# Recognition of NapD by an antibody Fv

The target was the chaperone NapD from Pseudomonadota, whose residues carry no prefix: MNICGILVHAHPEGFAAVEQRLLAIPGVEVHGISEEGRAVVTLEEDDEDQMADSMLAIQRLEGVLSASMIYHQREDEEPTKEETMS

The starting Fv, numbered sequentially along its heavy (H:) and light (L:) chains, was: VH: QVQLQESGPGLVKPSETLSLTCTVSGGLNDDNYESWIRQPPGKGLEWIGYILALIFRAYNPSLKSRVTISVDTAKNQFSLNLNSVTAADTAVYYCARGEFEEIGLLVILYGMDVWGQGTPVTVSS VL: DIVMTQSPLSLPVTPGEPASMSCRSSQSLVDSGGYTLLDWYLQKPGQSPQLLIYLVSNRFSGVSDRFSGSGSGTNFTLKISRVEAEDVGVYYCMQSLQLPFTFGPGTKVDIK

Here is the predicted structure of the unmutated complex.
Amino acid sequence: MNICGILVHAHPEGFAAVEQRLLAIPGVEVHGISEEGRAVVTLEEDDEDQMADSMLAIQRLEGVLSASMIYHQREDEEPTKEETMS
Amino acid sequence: QVQLQESGPGLVKPSETLSLTCTVSGGLNDDNYESWIRQPPGKGLEWIGYILALIFRAYNPSLKSRVTISVDTAKNQFSLNLNSVTAADTAVYYCARGEFEEIGLLVILYGMDVWGQGTPVTVSS
Amino acid sequence: DIVMTQSPLSLPVTPGEPASMSCRSSQSLVDSGGYTLLDWYLQKPGQSPQLLIYLVSNRFSGVSDRFSGSGSGTNFTLKISRVEAEDVGVYYCMQSLQLPFTFGPGTKVDIK
């Protein structure tokens, strides 16, 4: 499981349409939009190669001016069996 | 010229919530990140968390279950809540901010170039 | 977590002489774009920290050219070409490659 935070920039007046296109990508959640046309999305993927492909797909969406990774975290590399036990 | 000022109570009882506010002169904008950092007496600096572009929040995993950072753009403020405090949370608390830039496919954080003066917080019964 | 270490922890200095201190990270601080995400801060006695150097070697605006940063990968150095009395304080390195961001333990610079 990989989680990536992505900063997406689009023209403010067109952002509603961009949001719909973002939400159509599997594993994407939208976490807010600034008045200046920026949004933070999270992308969950099982595979790092798929993560890169999805990043490029987001960059190429109609109305997206840029998409840049804020962070990348692997959940299955988190440290302890004690914290995840059931 | 941007200045940061922490405010909040200096004394908090164990098990209660520590609430601090940072006021940003000149206002908040979405090309910055705002951080909380703490320093226990006589010790080094510990990063608590940040808010980036006014919408993305991340926290130190050691505190993640207890910490919340929020923003109020109308008041030019961002805030820290730390739940269920103990004596180990006694520290000077700093707010700070830096700029970031999108370069290639990455968000690059420049260093924290503006800091508040710090506000001491003691957790004591 | 990326562990940051600094040496020496205490650095007595004489005004007018050079000083040097090091910072090490438990893993490379180079991101996928080739940036090395290491900053240096100074905390003078009784003050909040202040930014000196960002991204290894870039002096922040208004910082004296007596300060220089260098290094790569996991090993970093901060140098002061001629120490002045106002340079007294604790120097921290910090990494911003991975969450949580982590500081080194600091190098305390004092006048002999």

All structures and effects described here were predicted, and none was measured.

## H:F100D + H:L106W

In CDR-H3, H:F100 lay against target L7 and R38, and H:L106 against M69. With the starting sequence as the baseline, this mutant lowered predicted affinity and was dropped. No reliable complex emerged, so any explanation was tentative: aspartate may have suited the nonpolar L7 poorly, or tryptophan may have been too bulky.

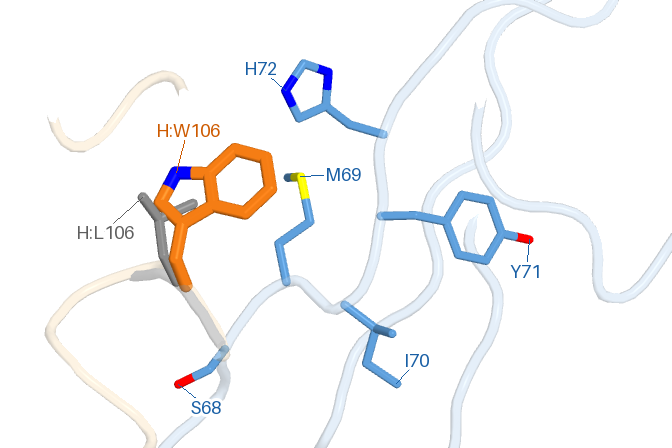
H:L106W near S68, M69 and I70, with the old side chain gray, the new one orange and target residues blue. The close-ups each come from a single predicted structure, whose polar contacts are dashed; the discussion ignores those that don't recur across predictions.

## H:D30E + H:A53V

H:D30 in CDR-H1 hydrogen-bonded to S34 and formed a salt bridge with R38, close to the like-charged E36. H:A53 in CDR-H2 only grazed L7. With both replacements, recognition was predicted to improve, and the mutant became the parent sequence.

H:E30 kept those polar interactions and added a hydrogen bond to the E36 backbone, while H:V53 packed against L7. Longer reach and better nonpolar filling probably outweighed the contacts lost elsewhere as the pose shifted.

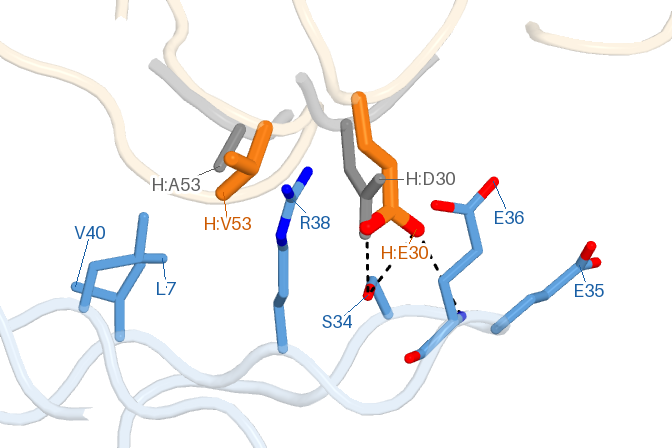
H:D30E + H:A53V with L7, S34, E36 and R38.

## L:D31N + L:L37F

Neither of these CDR-L1 residues touched the target consistently. The pair was computed to be favorable for binding and was carried forward. The new side chains also stayed clear of NapD, but the L:L99 backbone gained a hydrogen bond to Q73. The effect was presumably indirect, and the contacts did not reveal its origin.

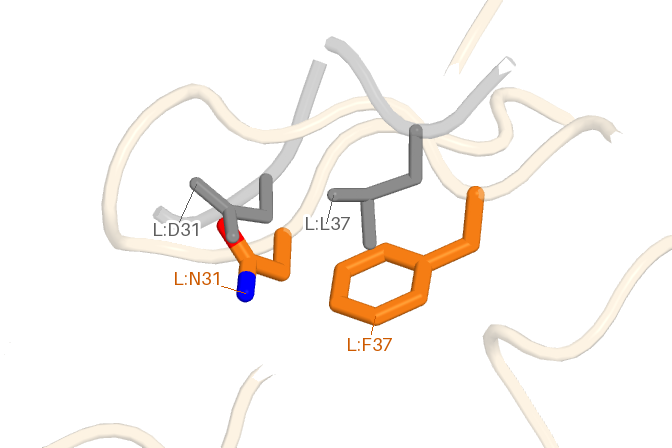
L:D31N + L:L37F, with no target residue near enough to be drawn.

## H:L105N + H:V107T

Both CDR-H3 residues made main-chain hydrogen bonds with strand residue M69. H:L105 also touched helical Q59, and H:V107 nestled among L7, S68, M69 and I70. Relative to the parent sequence, modelled affinity fell, and the mutant was set aside.

The main-chain bonds survived, but H:N105 left Q59. H:T107 hydrogen-bonded to S68 and kept only I70 as a packing partner. Threonine resembles valine in shape, but its hydroxyl may have been poor compensation for a methyl group in this largely nonpolar site.

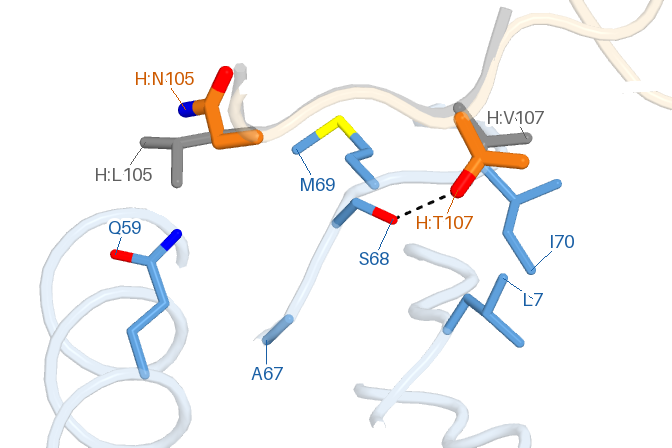
H:L105N + H:V107T with L7, Q59, S68, M69 and I70.

## H:L105P + H:L106G

These adjacent leucines rested on Q59 and M69, respectively. Replacing both was predicted to make recognition deteriorate sharply, so the parent sequence stood.

H:P105 still bonded to the M69 backbone, but H:G106 made only glancing contact, H:V107 lost L7, and H:E102 lost its hydrogen bond to S68. Rigid proline next to flexible glycine probably reshaped the loop while removing nonpolar surface.

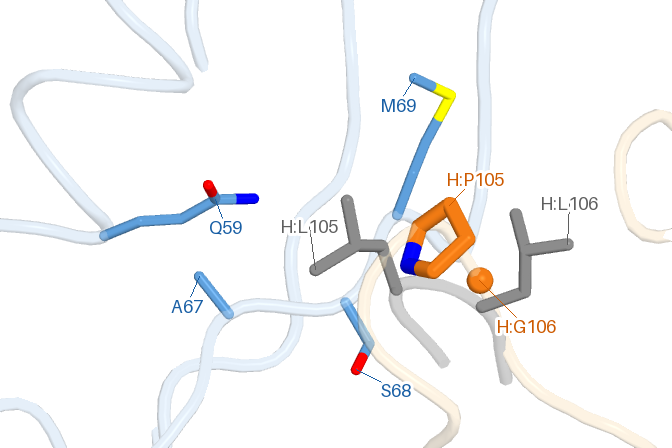
H:L105P + H:L106G with Q59, S68 and M69.

## H:V53W + H:F56S

In CDR-H2, H:V53 touched L7, and the H:F56 ring lay against H31, V40 and Y71. The combination was computed to be strongly unfavorable for binding and was not kept. Its pose was too uncertain to interpret, although crowding by tryptophan and loss of the phenyl ring were both plausible causes.

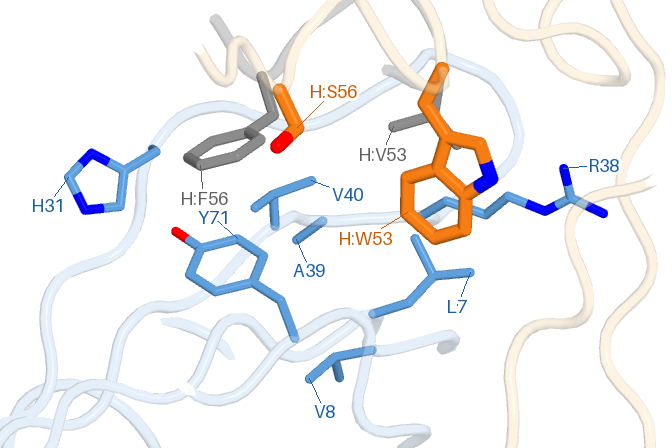
H:V53W + H:F56S with L7, H31, V40 and Y71.

## H:E102L + L:L97F

H:E102 in CDR-H3 paired with R38, hydrogen-bonded to S68 and packed against L7 and S68. L:L97 in CDR-L3 merely brushed Y71. Compared with the parent sequence, this mutant greatly lowered predicted affinity and was discarded. It gave no dependable pose. Leucine could supply neither of glutamate's polar interactions, a likely cost, though the light-chain replacement may have contributed.

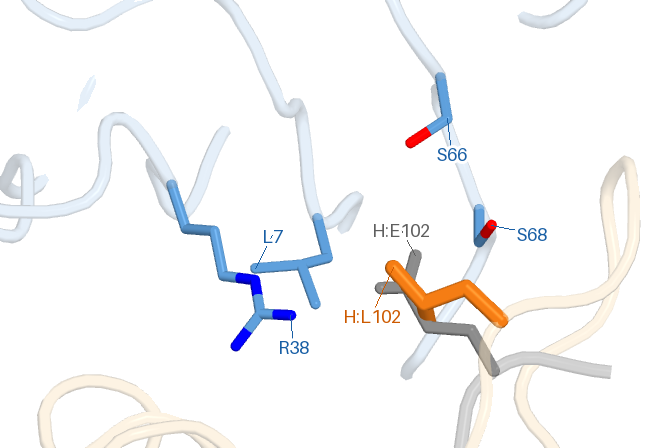
H:E102L with L7, R38, S66 and S68.

## H:I55Y + L:L97N

H:I55 in CDR-H2 covered the target loop from G32 to S34, along with A39 and V40, while L:L97 skimmed Y71. With these replacements, recognition was expected to deteriorate, and the parent sequence was retained.

H:Y55 reached H31 and hydrogen-bonded to the backbone of G32, R38 and V40, while L:N97 grazed H72. However, H:V53 lost its contact with L7. The large ring may have displaced its neighbors, so that added bonds did not mean a better overall fit.

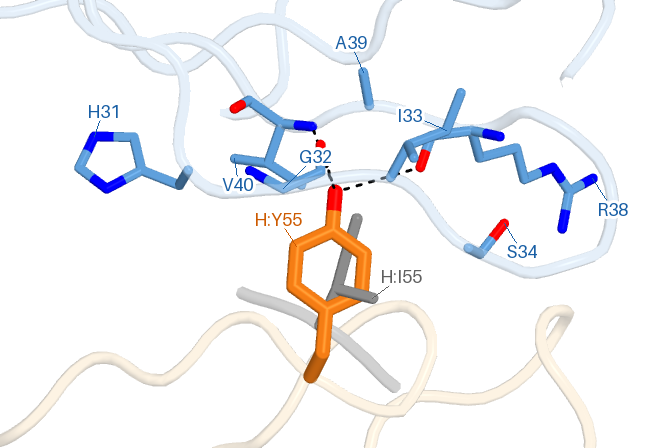
H:I55Y with H31, G32, S34, R38 and V40.

## H:I55V + H:L105N

H:I55 still spanned G32 to S34, A39 and V40, and H:L105 touched Q59 while bonding to the M69 backbone. This pair was predicted to be favorable for binding, and the mutant became the parent sequence.

H:V55 packed only on S34, and H:N105 kept only the main-chain bond. Meanwhile H:E30 settled against S34 and hydrogen-bonded to the E35 backbone, so smaller side chains may have let the Fv seat better. Since H:L105N was tolerated here, H:V107T became the likelier liability in their earlier pairing.

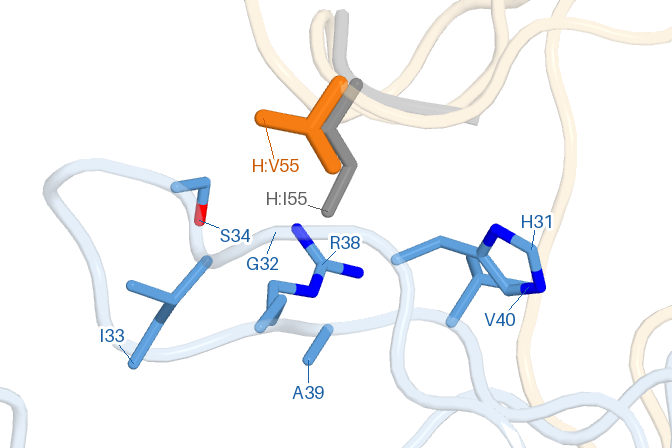
H:I55V with G32, I33, S34, A39 and V40.

## H:A58Q + H:V107T

H:A58 in CDR-H2 had no lasting target contact, whereas H:V107 packed on L7 and S68 to I70. Against the new parent sequence, computed affinity decreased, and neither replacement was adopted.

H:Q58 scarcely reached Y71. H:T107 again exchanged most of its packing for a hydrogen bond to S68, and the salt bridge from H:E30 to R38 disappeared. The repetition suggested that this site preferred a nonpolar side chain.

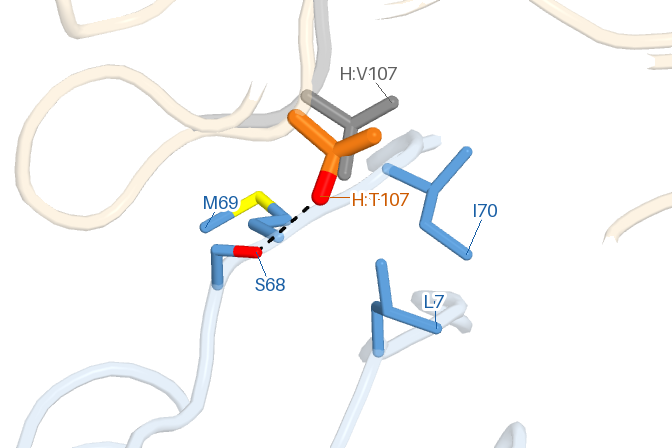
H:V107T with L7, S68, M69 and I70.

## H:N105T + H:V107S

Both residues held the M69 backbone, and H:V107 also packed against L7 and the strand around M69. Once they were replaced, predicted recognition deteriorated markedly, leaving the parent sequence in place.

The main-chain bonds persisted, and H:S107 bonded to S68, but it packed only on I70. H:E102 also lost its salt bridge with R38. Small, polar serine probably left valine's site underfilled.

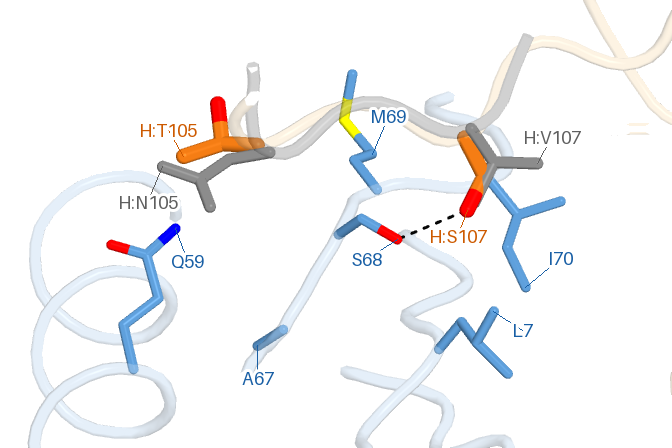
H:N105T + H:V107S with L7, Q59, S68, M69 and I70.

## H:V107M + L:Q98L

H:V107 sat between L7 and residues S68 to I70, and L:Q98 in CDR-L3 lay against Q73. In the prediction, this mutant was highly unfavorable for binding, and it was not retained.

H:M107 kept L7, I70 and the main-chain bond but no longer packed on S68 or M69. L:L98 left Q73 and only brushed H72. Flexible methionine may have fitted less snugly than branched valine, and leucine may have suited the polar Q73 poorly.

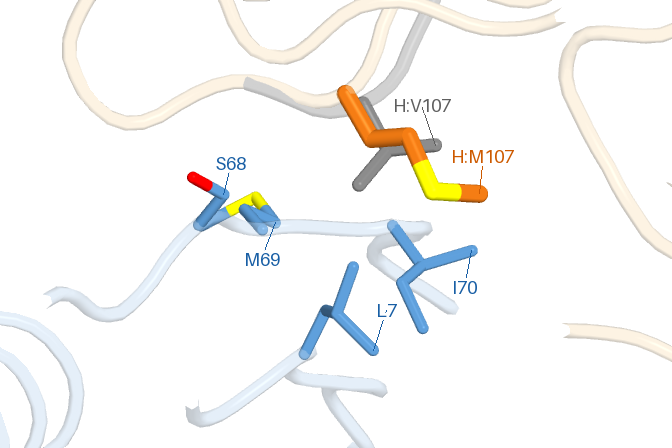
H:V107M with L7, S68, M69 and I70.

## H:L52W + H:F56L

In CDR-H2, H:L52 touched I70, and H:F56 contacted H31, V40, T42 and Y71. Taking the parent sequence as the baseline, the pair reduced modelled affinity substantially and was rejected.

H:W52 extended to L7 and V40, but H:L56 lost T42 and Y71, and the light chain lost its hold on Q73. Moving the aromatic bulk along the loop apparently disturbed the fit beyond CDR-H2.

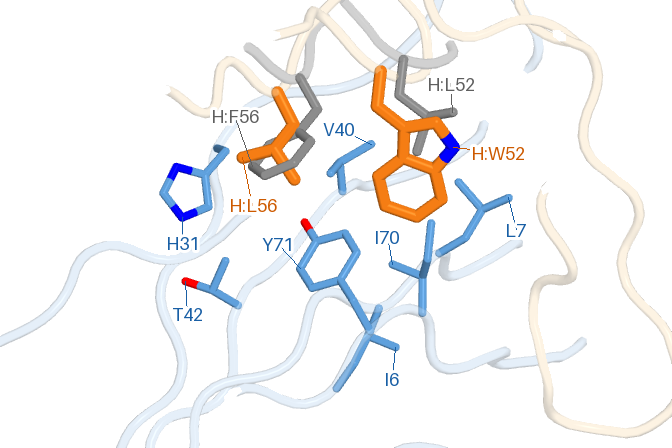
H:L52W + H:F56L with L7, H31, V40, T42, I70 and Y71.

## H:N105M + L:L99N

H:N105 bonded to the M69 main chain. L:L99 in CDR-L3 packed on Y71 and hydrogen-bonded to Q73 through its backbone. With both changed, recognition was predicted to deteriorate severely, and the parent sequence remained.

H:M105 regained the Q59 contact, but L:N99 lost Y71 and only grazed Q73. The salt bridge from H:E102 to R38 also broke. Reaching Q59 probably could not offset these losses.

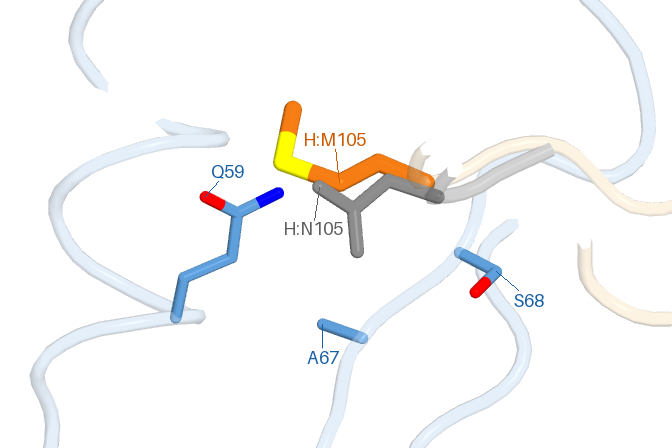
H:N105M with Q59, A67 and S68.

## H:D31S + H:V107I

H:D31 in CDR-H1 formed a salt bridge with R38, and H:V107 occupied its site by L7, S68, M69 and I70. The mutant was computed to be very unfavorable for binding and was not adopted.

H:I107 reproduced valine's contacts, but H:S31 no longer engaged the target, and H:E102 also parted from R38. Weaker charge pairing was a plausible cause, although strain from the larger isoleucine could not be excluded.

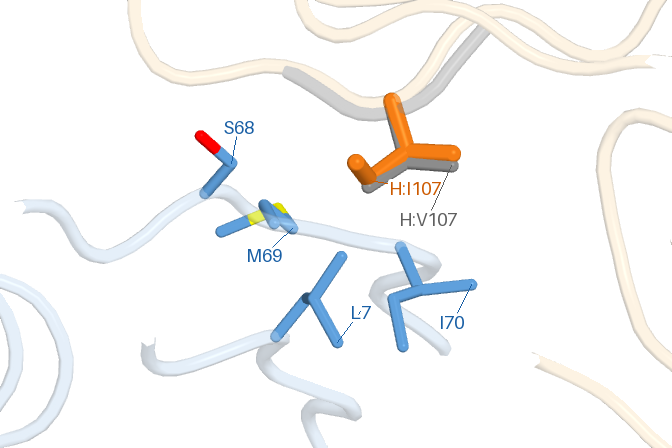
H:V107I with L7, S68, M69 and I70.

## The resulting Fv

The best design combined H:D30E + H:A53V + H:I55V + H:L105N + L:D31N + L:L37F. It had a confidently modelled interface and was predicted to bind far better than the starting Fv.

Its sequence was: VH: QVQLQESGPGLVKPSETLSLTCTVSGGLNEDNYESWIRQPPGKGLEWIGYILVLVFRAYNPSLKSRVTISVDTAKNQFSLNLNSVTAADTAVYYCARGEFEEIGNLVILYGMDVWGQGTPVTVSS VL: DIVMTQSPLSLPVTPGEPASMSCRSSQSLVNSGGYTFLDWYLQKPGQSPQLLIYLVSNRFSGVSDRFSGSGSGTNFTLKISRVEAEDVGVYYCMQSLQLPFTFGPGTKVDIK

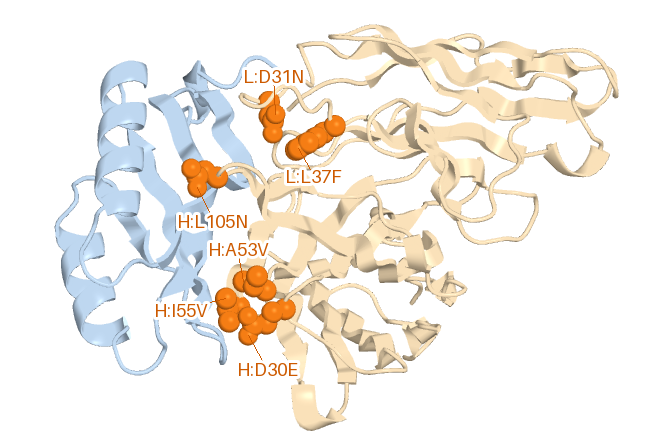
The final complex, with NapD pale blue, the Fv pale orange and side chains differing from the start as orange spheres.

## What the predictions favored

Because replacements came in pairs, preferences at single positions remained inferences. The predictions favored acidic side chains around target R38, supplied by H:E30, H:D31 and H:E102. The glutamates also hydrogen-bonded to the S34 to E36 loop and to S68, respectively.

The nonpolar surface of L7, M69 and I70 was best met by H:L52, H:V53, H:F100, H:L106 and H:V107, with main-chain bonds from H:N105 and H:V107 to M69. Side-chain contact with Q59 appeared dispensable. The models also favored compact valine at H:55, an aromatic ring at H:56 against V40 and Y71, and L:Q98 and L:L99 beside Q73 and Y71.

Changes to avoid, by these predictions, included removing acids near R38, placing polar or larger residues at H:107, adding bulky aromatics to CDR-H2, and putting proline and glycine at H:105 and H:106. New hydrogen bonds offered no predicted gain when they came at the expense of nonpolar packing on L7.